Design review of a minibinder against a Mycobacteriales HTH tetR-type domain-containing protein

The starting design was an 80-residue minibinder that laid two helices against a mostly helical face of its target, an HTH tetR-type domain-containing protein from Mycobacteriales. All structures and binding effects described here were computed, and none was measured.

Target sequence: MSALPPNKHQEKSLRTRTLLLDAAIESLAEVGYAGASIADITARAGVTRGAQLHQFHTRGELFAQAIGHLTDRQREAMLRKAKAMPDGTSAGAVLVELVTATFSGKLGRAAVELYVGIANDAALRREMLRVQHELTVELLDRCAGLIDPAITGERLESTFWLTINLVRGATLDEMVGRDRVRRKQVLADWTALAEIALR

Starting design: MSELVKSLSRYTERLVRELIRAKRKADEGGGDASKRYKTEREYAEILLARLERLYARETDPVDREVLRALIERVRAALRK

Co-folded model of the target and the binder:
Amino acid sequence: MSALPPNKHQEKSLRTRTLLLDAAIESLAEVGYAGASIADITARAGVTRGAQLHQFHTRGELFAQAIGHLTDRQREAMLRKAKAMPDGTSAGAVLVELVTATFSGKLGRAAVELYVGIANDAALRREMLRVQHELTVELLDRCAGLIDPAITGERLESTFWLTINLVRGATLDEMVGRDRVRRKQVLADWTALAEIALR
Amino acid sequence: MSELVKSLSRYTERLVRELIRAKRKADEGGGDASKRYKTEREYAEILLARLERLYARETDPVDREVLRALIERVRAALRK
């Protein structure tokens, strides 16, 4: 019985922290790094200013922890897509689907905004580069686990890095006033080309 | 041994190592470590299902025995 009050308090604090970090990701993706104020994030999280101040004292502290939180959400999106992947999904489709799930949409936009926003903070930039590189290497490994392993590692790696760059470019297009029909066609075209390259 | 089975062996070995490492970190405490362990278990389940489907269809005796061993290795790691 003595563990219940600490467990309840710990759960509430963790929930508040998670709400704030998720709100930071949402704010980054919707209004950009400059617009992602503590006030905006607190409002999106639906928590009181007192609760927010208990978790994070400064905007810098919040975004320092948002680096890891964003990466964790990207890992979760990657896993969710991997679990949903039908048996027999082609190698090109595996690459495009997993990379898109990880680096596109809200999470992809938030990553771009965070990178640009912290570019002048050497410590935060270094940490972001480190965790995002680890995520990318992990993504390549997870793709390899879902694709026919007779496909050589060199061919897979080359096609994977091309896919990463394509999806990043498509994310930038989306952010600057995009053509969603064209984006869908570009991804479909690359899926077919990647399939050929992986033969 | 086929190239498919060779690659699955390498991937399985790496995944099992990461699963064991993640469990050890989770046992040492920390909510992030527990989340990582749960994620690694999910990927192990995905791999196990794939290995079982391949085993059911494989007719080459050498490849079948390797697949069986990989299945048991993943199952043993998941029991921890």
């Amino acid at each position: 019985m003595s563990a219940l009050p600490p467990n309840k308090h710990q759960e509430k604090s963790l929930r508040t922290r998670t709400l704030l970090l998720d709100a930071a990701i949402e704010s980054l993706a919707e209004v950009g790094y400059a617009g992602a104020s503590i006030a905006d994030i607190t409002a999106r999280a639906g928590v009181t200013r007192g609760a927010q101040l208990h978790q994070f004292h400064t905007r810098g502290e919040l975004f320092a922890q948002a680096i890891g939180h964003l990466t964790d959400r990207q890992r979760e999106a990657m896993l969710r897509k991997a679990k949903a992947m039908p048996d027999g999904t082609s190698a090109g489709a595996v690459l495009v689907e997993l990379v898109t799930a990880t680096f596109s949409g809200k999470l992809g936009r938030a990553a771009v905004e965070l990178y640009v926003g912290i570019a002048n903070d050497a410590a935060l930039r270094r940490e972001m580069l480190r965790v995002q590189h680890e995520l990318t290497v992990e993504l390549l490994d997870r793709c390899a686990g879902l694709i026919d392993p007779a496909i050589t590692g060199e061919r897979l790696e080359s096609t994977f890095w091309l896919t990463i760059n394509l999806v990043r470019g498509a994310t930038l297009d989306e952010m600057v006033g995009r053509d969603r029909v064209r984006r869908k066609q570009v991804l479909a075209d690359w899926t077919a080309l990647a399939e050929i390259a992986l033969r | 041994m086929s190239e498919l089975v060779k690659s699955l062996s390498r991937y399985t070995e790496r995944l099992v190592r990461e699963l064991i490492r993640a469990k050890r970190k989770a046992d040492e405490g920390g909510g992030d470590a527990s989340k990582r362990y749960k994620t690694e278990r999910e990927y192990a389940e995905i791999l196990l299902a794939r290995l079982e489907r391949l085993y059911a269809r494989e007719t080459d005796p050498v490849d079948r025995e390797v697949l069986r061993a990989l299945i048991e290795r993943v199952r043993a790691a998941l029991r921890k």

On the binder's first helix, Leu4 and Ser7 rested on Pro149 in a target loop, Tyr11 lay over target Asp141 and Gly145, and Arg14 formed a salt bridge with that aspartate. On its second helix, Tyr43 and Ile46 covered a patch formed by target Leu79, Ala82, Lys83 and Arg142, with charged residues on either side. Each step mutated the parent, meaning the best design up to that point, and was compared with it.

Step 1. With K35V, predicted binding was essentially untouched. Binder Lys35, on the second helix, had stood near the like charge of target Arg73, whereas valine made no lasting contact. Binder Asp32 also lost its proximity to target Asp72, and binder Leu8 reached target Pro149. Those like-charge pairings apparently cost little, and the starting design remained the parent.

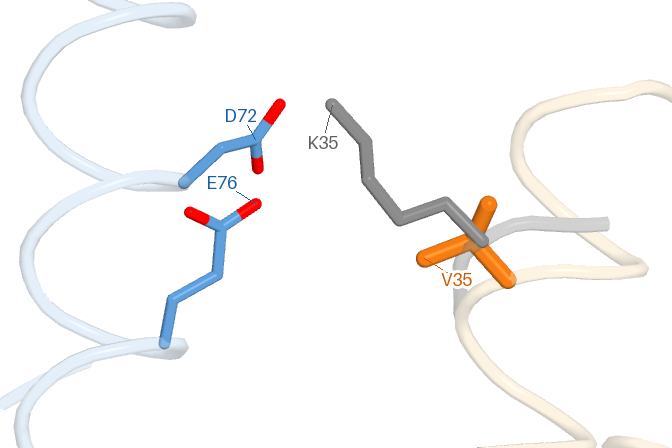
K35V is shown beside target Asp72 and Glu76, with the old side chain in gray, the new one in orange and target residues in blue. Dashes in these pictures mark polar contacts in a single prediction; the discussion ignores those that don't recur across predictions.

Step 2. The R24Y mutation seemed to do nothing for modelled binding and was not kept. Neither arginine nor tyrosine at this first-helix position held a contact with the target, so the ring probably had no surface to cover. Binder Arg50 came off target Leu146 without evident penalty.

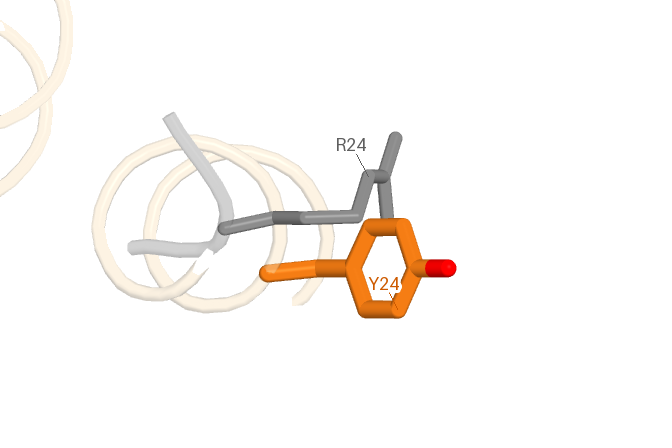
R24Y is shown with no target residue near enough to be drawn.

Step 3. When I46V was introduced, the predicted complex was far weaker. Ile46, on the binder's second helix, had nestled against target Ala82 and Lys83, and the valine variant could not be placed reliably. Valine is only one carbon smaller, which suggests that this patch needed the full reach of isoleucine. Ile46 stayed.

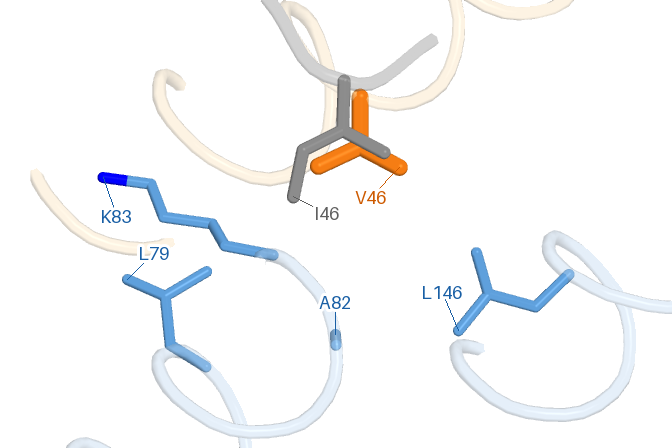
I46V is shown among target Leu79, Ala82, Lys83 and Leu146.

Step 4. The sequence containing Y11D was predicted to bind far more loosely and was dropped. Binder Tyr11 had lain across target Asp141 and Gly145, where glycine's lack of a side chain leaves room for a ring. The variant had no dependable binding mode. Losing the tyrosine was the likely cause, perhaps compounded by placing an acid beside target Asp141.

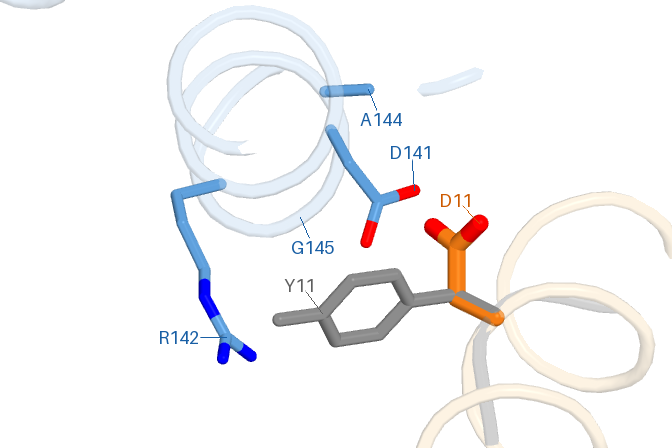
Y11D is laid onto the parent's pose, near target Asp141, Arg142, Ala144 and Gly145.

Step 5. R36E left computed binding much as it had been. Arg36, on the binder's second helix, had leaned on target Arg75 despite their shared charge, while glutamate found no regular partner. Relief of repulsion may have offset the lost packing, or neither mattered much. The parent was retained.

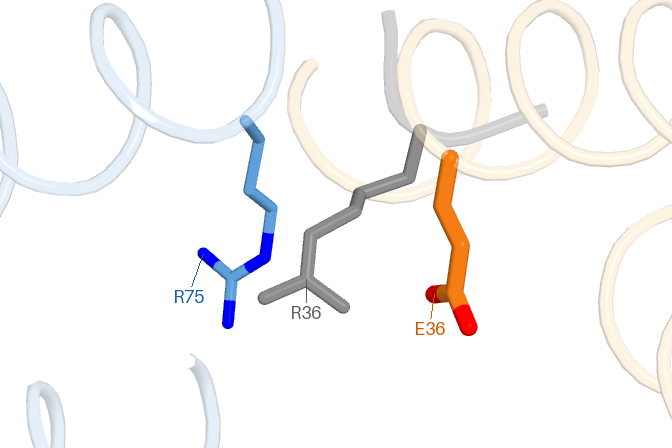
R36E is shown next to target Arg75.

Step 6. The Y11F mutation seemed to hurt predicted binding badly and was rejected. It kept the ring that had covered target Asp141 and Gly145 and removed only the hydroxyl, yet no convincing complex emerged. The parent showed no hydrogen bond from binder Tyr11 to the target, so its contacts did not explain the loss. Taken with Y11D, the result suggested that the position needed the whole tyrosine.

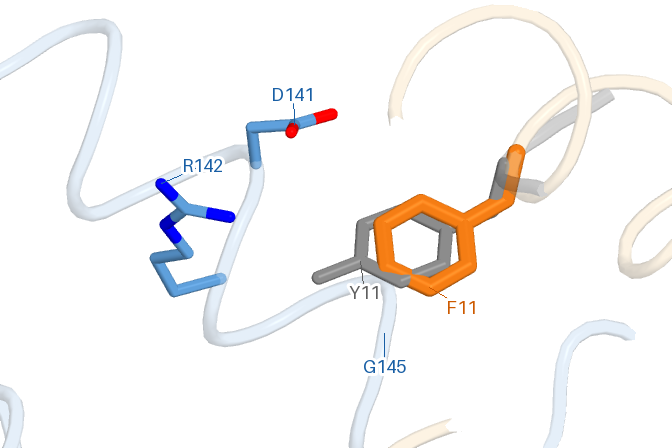
Y11F is overlaid on the parent's pose, with target Asp141, Arg142 and Gly145.

Step 7. When K35R was introduced, the modelled complex was weaker and its geometry uncertain, so the parent stood. Arginine preserved the positive charge that binder Lys35 had held near target Arg73, on a bulkier group. Since removing that charge in step 1 had made little difference, the contacts offered no clear explanation.

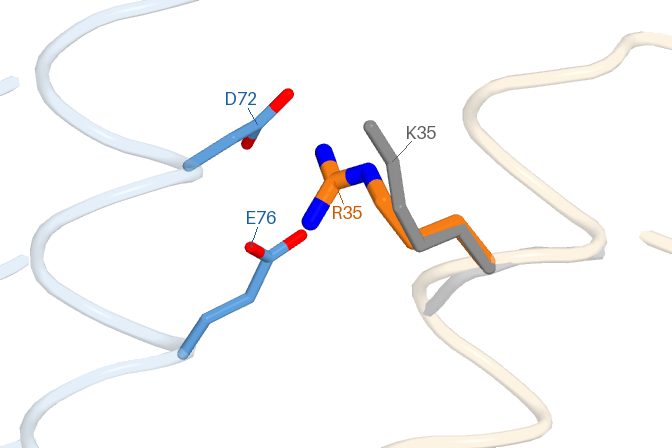
K35R is laid onto the parent's pose, beside target Asp72 and Glu76.

Step 8. The sequence containing Y43E was expected to bind far more loosely and was discarded. Binder Tyr43 had pressed against target Leu79, Ala82 and Arg142 and hydrogen-bonded to the leucine's backbone. With glutamate, the binder found no reliable position. A smaller, charged side chain was probably a poor replacement for a ring on this largely nonpolar patch, even with an arginine nearby.

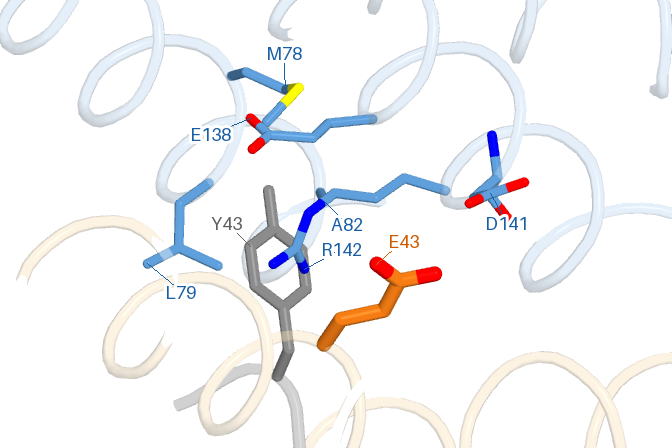
Y43E is shown among target Met78, Leu79, Ala82, Glu138, Asp141 and Arg142.

Step 9. With D32E, K35V and R36G together, predicted binding was severely compromised, and none was adopted. The original binder residues had faced like charges at target Asp72, Arg73 and Arg75, respectively, and the variant's placement was too uncertain to show new contacts. K35V alone had been tolerated, as had glutamate at position 36. Glycine may have loosened the second helix, but its effect could not be separated from that of D32E or the combination.

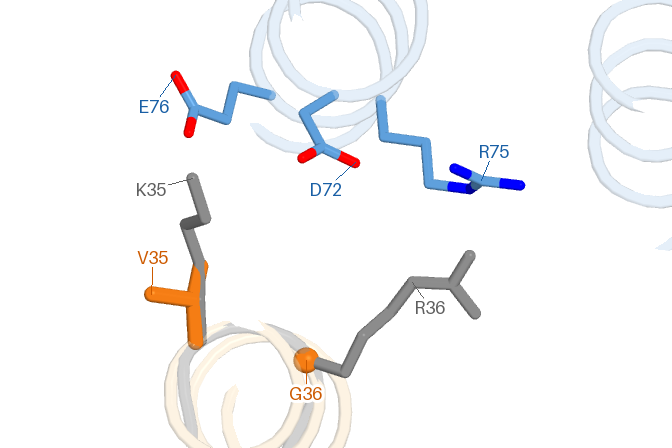
R36G and K35V are overlaid on the parent's pose, near target Asp72, Arg75 and Glu76.

Step 10. The R53Y mutation seemed to make little difference to predicted affinity and was not carried forward. Arg53, on the binder's second helix, had formed a salt bridge with Asp87 in a target loop, and tyrosine still lay against that residue without the charge pairing. Binder Leu8 gained target Pro149, while binder Tyr43 lost target Ala82. The salt bridge therefore looked dispensable, at least while a large side chain maintained contact.

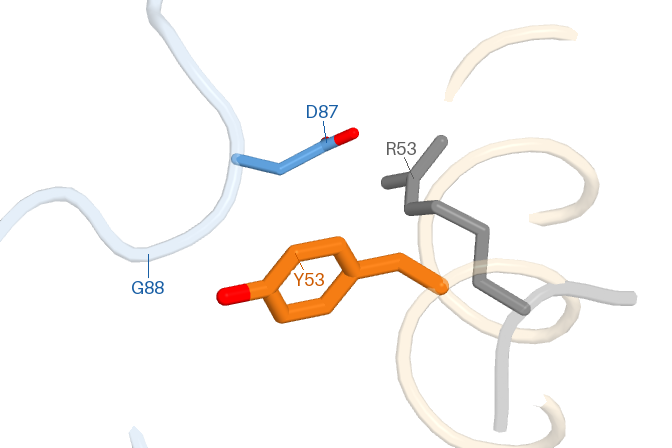
R53Y is shown beside target Asp87 and Gly88.

Step 11. When Y43W was introduced, the predicted complex was tighter, and this design became the parent. Binder Trp43 gave up the tyrosine's hydrogen bond to the backbone of target Leu79, but kept its packing against target Leu79, Ala82 and Arg142 and extended to Met78. Together with the glutamate result, this suggested that broad nonpolar coverage was worth more here than the hydrogen bond.

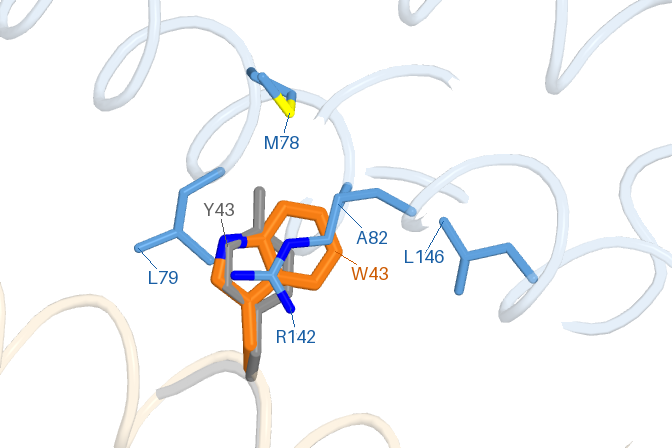
Y43W is shown among target Met78, Leu79, Ala82, Arg142 and Leu146.

Step 12. The sequence containing W43Y, R50S and R53K was predicted to bind far more loosely and was set aside. Besides the tryptophan, it lost binder Arg50, which had hydrogen-bonded to the backbone of target Gly145 and Ile147, and shortened the partner of target Asp87. No trustworthy pose remained. Because the starting design had docked with Tyr43, the other mutations probably contributed. Serine's short reach was a plausible cause, though it was not tested alone.

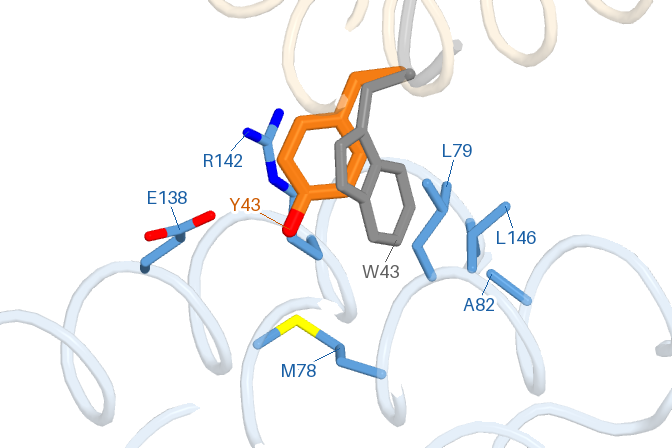
W43Y is laid onto the parent's pose, with target Met78, Leu79, Ala82, Glu138, Arg142 and Leu146.

Step 13. With L4Y, K35R and T39Y, computed binding was greatly improved, and all three passed into the new parent. Binder Thr39 had touched only target Leu79, while Tyr39 also lay against target Arg75 and Glu138 and hydrogen-bonded to the latter. Binder Tyr4 sat on target Pro149 as leucine had, and binder Arg35, unfavorable alone in step 7, made no persistent contact. Elsewhere, binder Arg36 lost a salt bridge to target Glu138, and binder Asp32 no longer lay close to target Asp72. The added ring one turn from binder Trp43 was the most visible gain, but no single mutation could be credited.

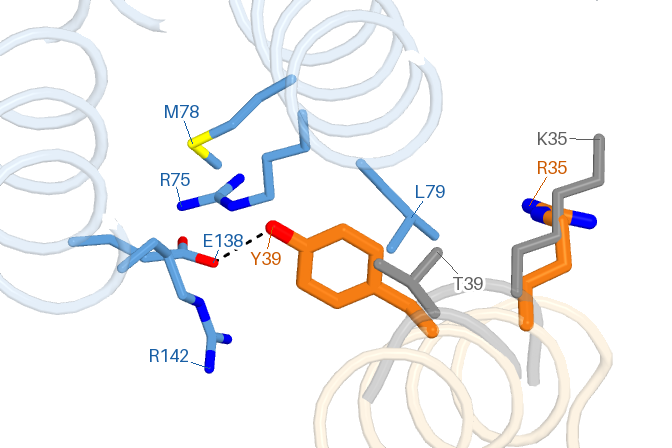
T39Y and K35R are shown with target Arg75, Met78, Leu79, Glu138 and Arg142.

Step 14. The combination of R36L, Y39F and W43Y seemed to hurt modelled binding greatly, leaving no credible arrangement on the target. It removed a like charge near target Arg75, but also took away the hydroxyl that had bonded to target Glu138 and shrank the ring over target Met78 and Leu79. Step 11 had already favored tryptophan at position 43, so that reversal probably accounted for part of the loss. The parent was unchanged.

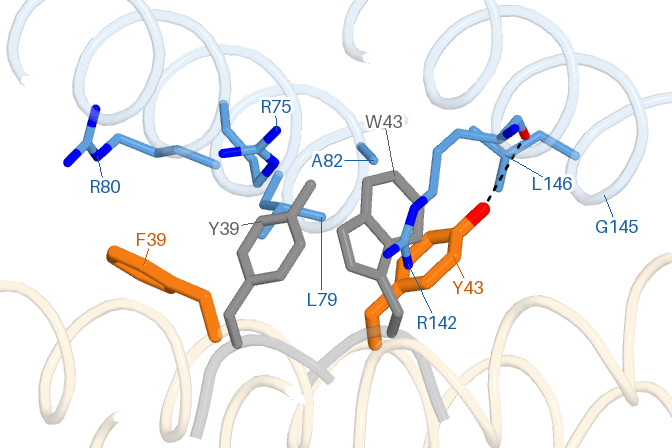
W43Y and Y39F are shown near target Arg75, Leu79, Ala82, Arg142 and Leu146.

Step 15. When Y39D, R50M and R53Y were introduced, the predicted complex was far weaker and poorly defined, so none was kept. Aspartate replaced the ring of binder Tyr39 with an acid near target Glu138. Methionine could not reproduce the side-chain hydrogen bonding of binder Arg50, which had engaged the backbone of target Gly145 and Ile147. R53Y had been tolerated in an earlier parent, which made the other two the likelier causes without distinguishing between them.

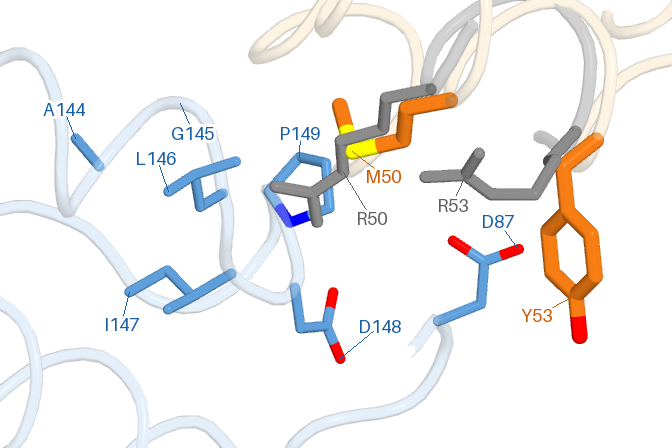
R50M and R53Y are shown with target Asp87 and the stretch from Ala144 to Pro149.

Step 16. The sequence containing E40Q was predicted to bind more tightly and became the parent. Glu40, on the binder's second helix, had formed a salt bridge with target Arg142 while sitting close to the like charge of target Glu138. Glutamine held the arginine through a hydrogen bond, presumably without that repulsion. The binder also shifted, and its Tyr11 gained hydrogen bonds to the side chain and backbone of target Asp141 and packing against Ala144. Binder Tyr39 left target Glu138 and bonded to Glu76, while binder Glu42 lost its salt bridge to target Lys83. The benefit may thus have come from the repositioning as well as the local change in charge.

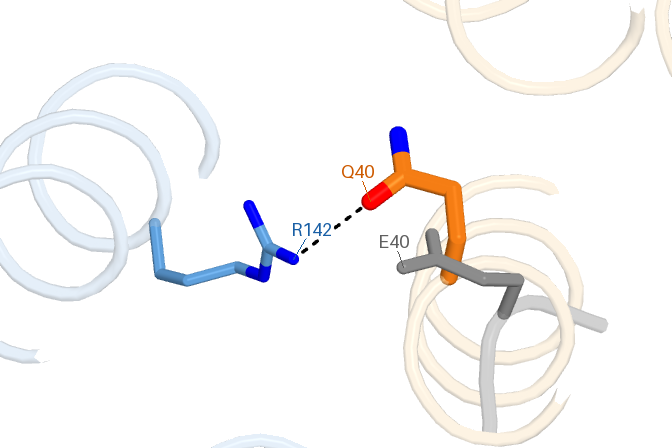
E40Q is shown beside target Arg142.

Step 17. With Y4R, Y39R and L47E, predicted binding was compromised, and the parent was retained. Binder Arg4 kept target Pro149 but lost Asp148. Binder Arg39 gained a salt bridge to target Asp72, but gave up the hydrogen bond to Glu76 and brought positive charge against Arg75. Binder Glu47 only grazed target Gly145, as leucine had. The pose shifted, costing binder Tyr11 its hydrogen bonds to target Asp141 and its contact with Ala144. New salt bridges from binder Glu18 and Glu42 to target Arg142 and Lys83, respectively, apparently did not compensate.

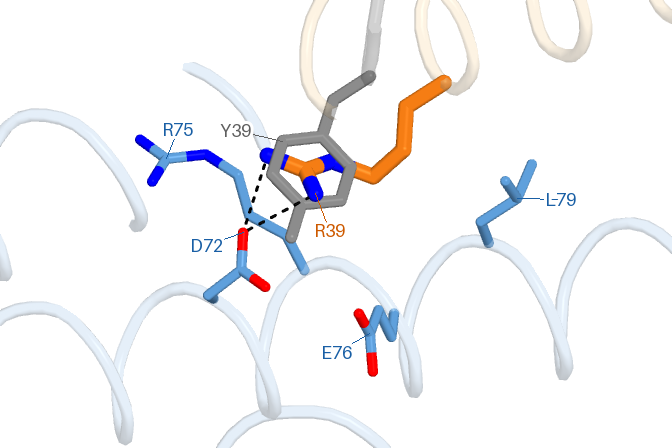
Y39R is shown among target Asp72, Arg75, Glu76 and Leu79.

Step 18. The S7Y, R36W and W43S mutations together seemed to hurt predicted binding severely, and the variant was dropped with no reliable pose. In the parent, binder Ser7 had hydrogen-bonded to the backbone of target Pro149, binder Arg36 had paired with target Glu134, and binder Trp43 had covered target Leu79, Arg142 and Leu146. Harm from losing the ring at position 43 would fit the earlier results there, although the bulky replacements at 7 and 36 could also have interfered.

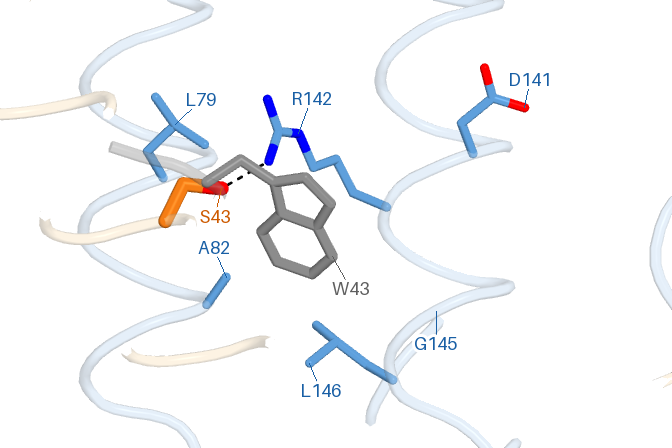
W43S is shown with target Leu79, Ala82, Asp141, Arg142, Gly145 and Leu146.

The best design overall came from step 16 and carried L4Y, K35R, T39Y, E40Q and Y43W. It was predicted to bind far better than the starting design, with a confidently modelled interface.

Final design: MSEYVKSLSRYTERLVRELIRAKRKADEGGGDASRRYKYQREWAEILLARLERLYARETDPVDREVLRALIERVRAALRK

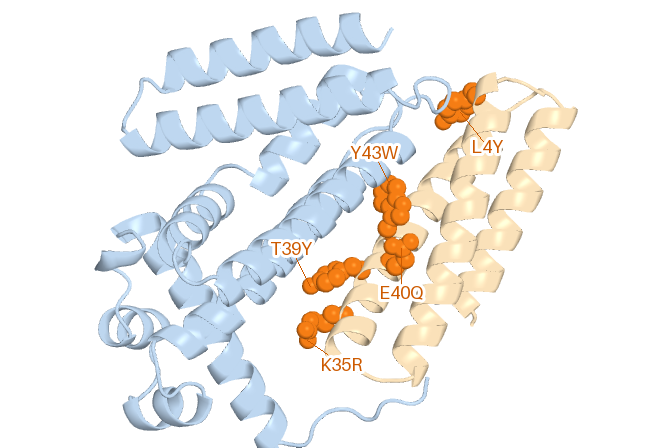
The final complex is shown with the target in pale blue, the binder in pale orange and the side chains that differ from the start as orange spheres.

The predictions favored a binder whose second helix covered the surface around target Leu79 and Ala82 with large side chains, specifically tryptophan at 43 and isoleucine at 46. Tyrosine at 39 extended that cover, although it was tested only in combinations. Neutral glutamine was preferred to glutamate at binder position 40, facing target Arg142. On the first helix, the predictions favored tyrosine at 11, hydroxyl included, over target Asp141 and Gly145. Binder Tyr4 and Ser7 at target Pro149, and binder Arg50 between target Asp87 and Leu146, also looked worth keeping, on the weaker evidence of combined mutations.

The predictions argued against shrinking binder positions 11, 43 or 46, placing acids at 11 or 43, and probably placing either charge at 39 or glycine at 36. Positions 24, 35, 36 and 53 each tolerated a substitution without gain. Overall, modelled binding appeared to depend more on close packing and well-placed hydrogen bonds than on additional salt bridges.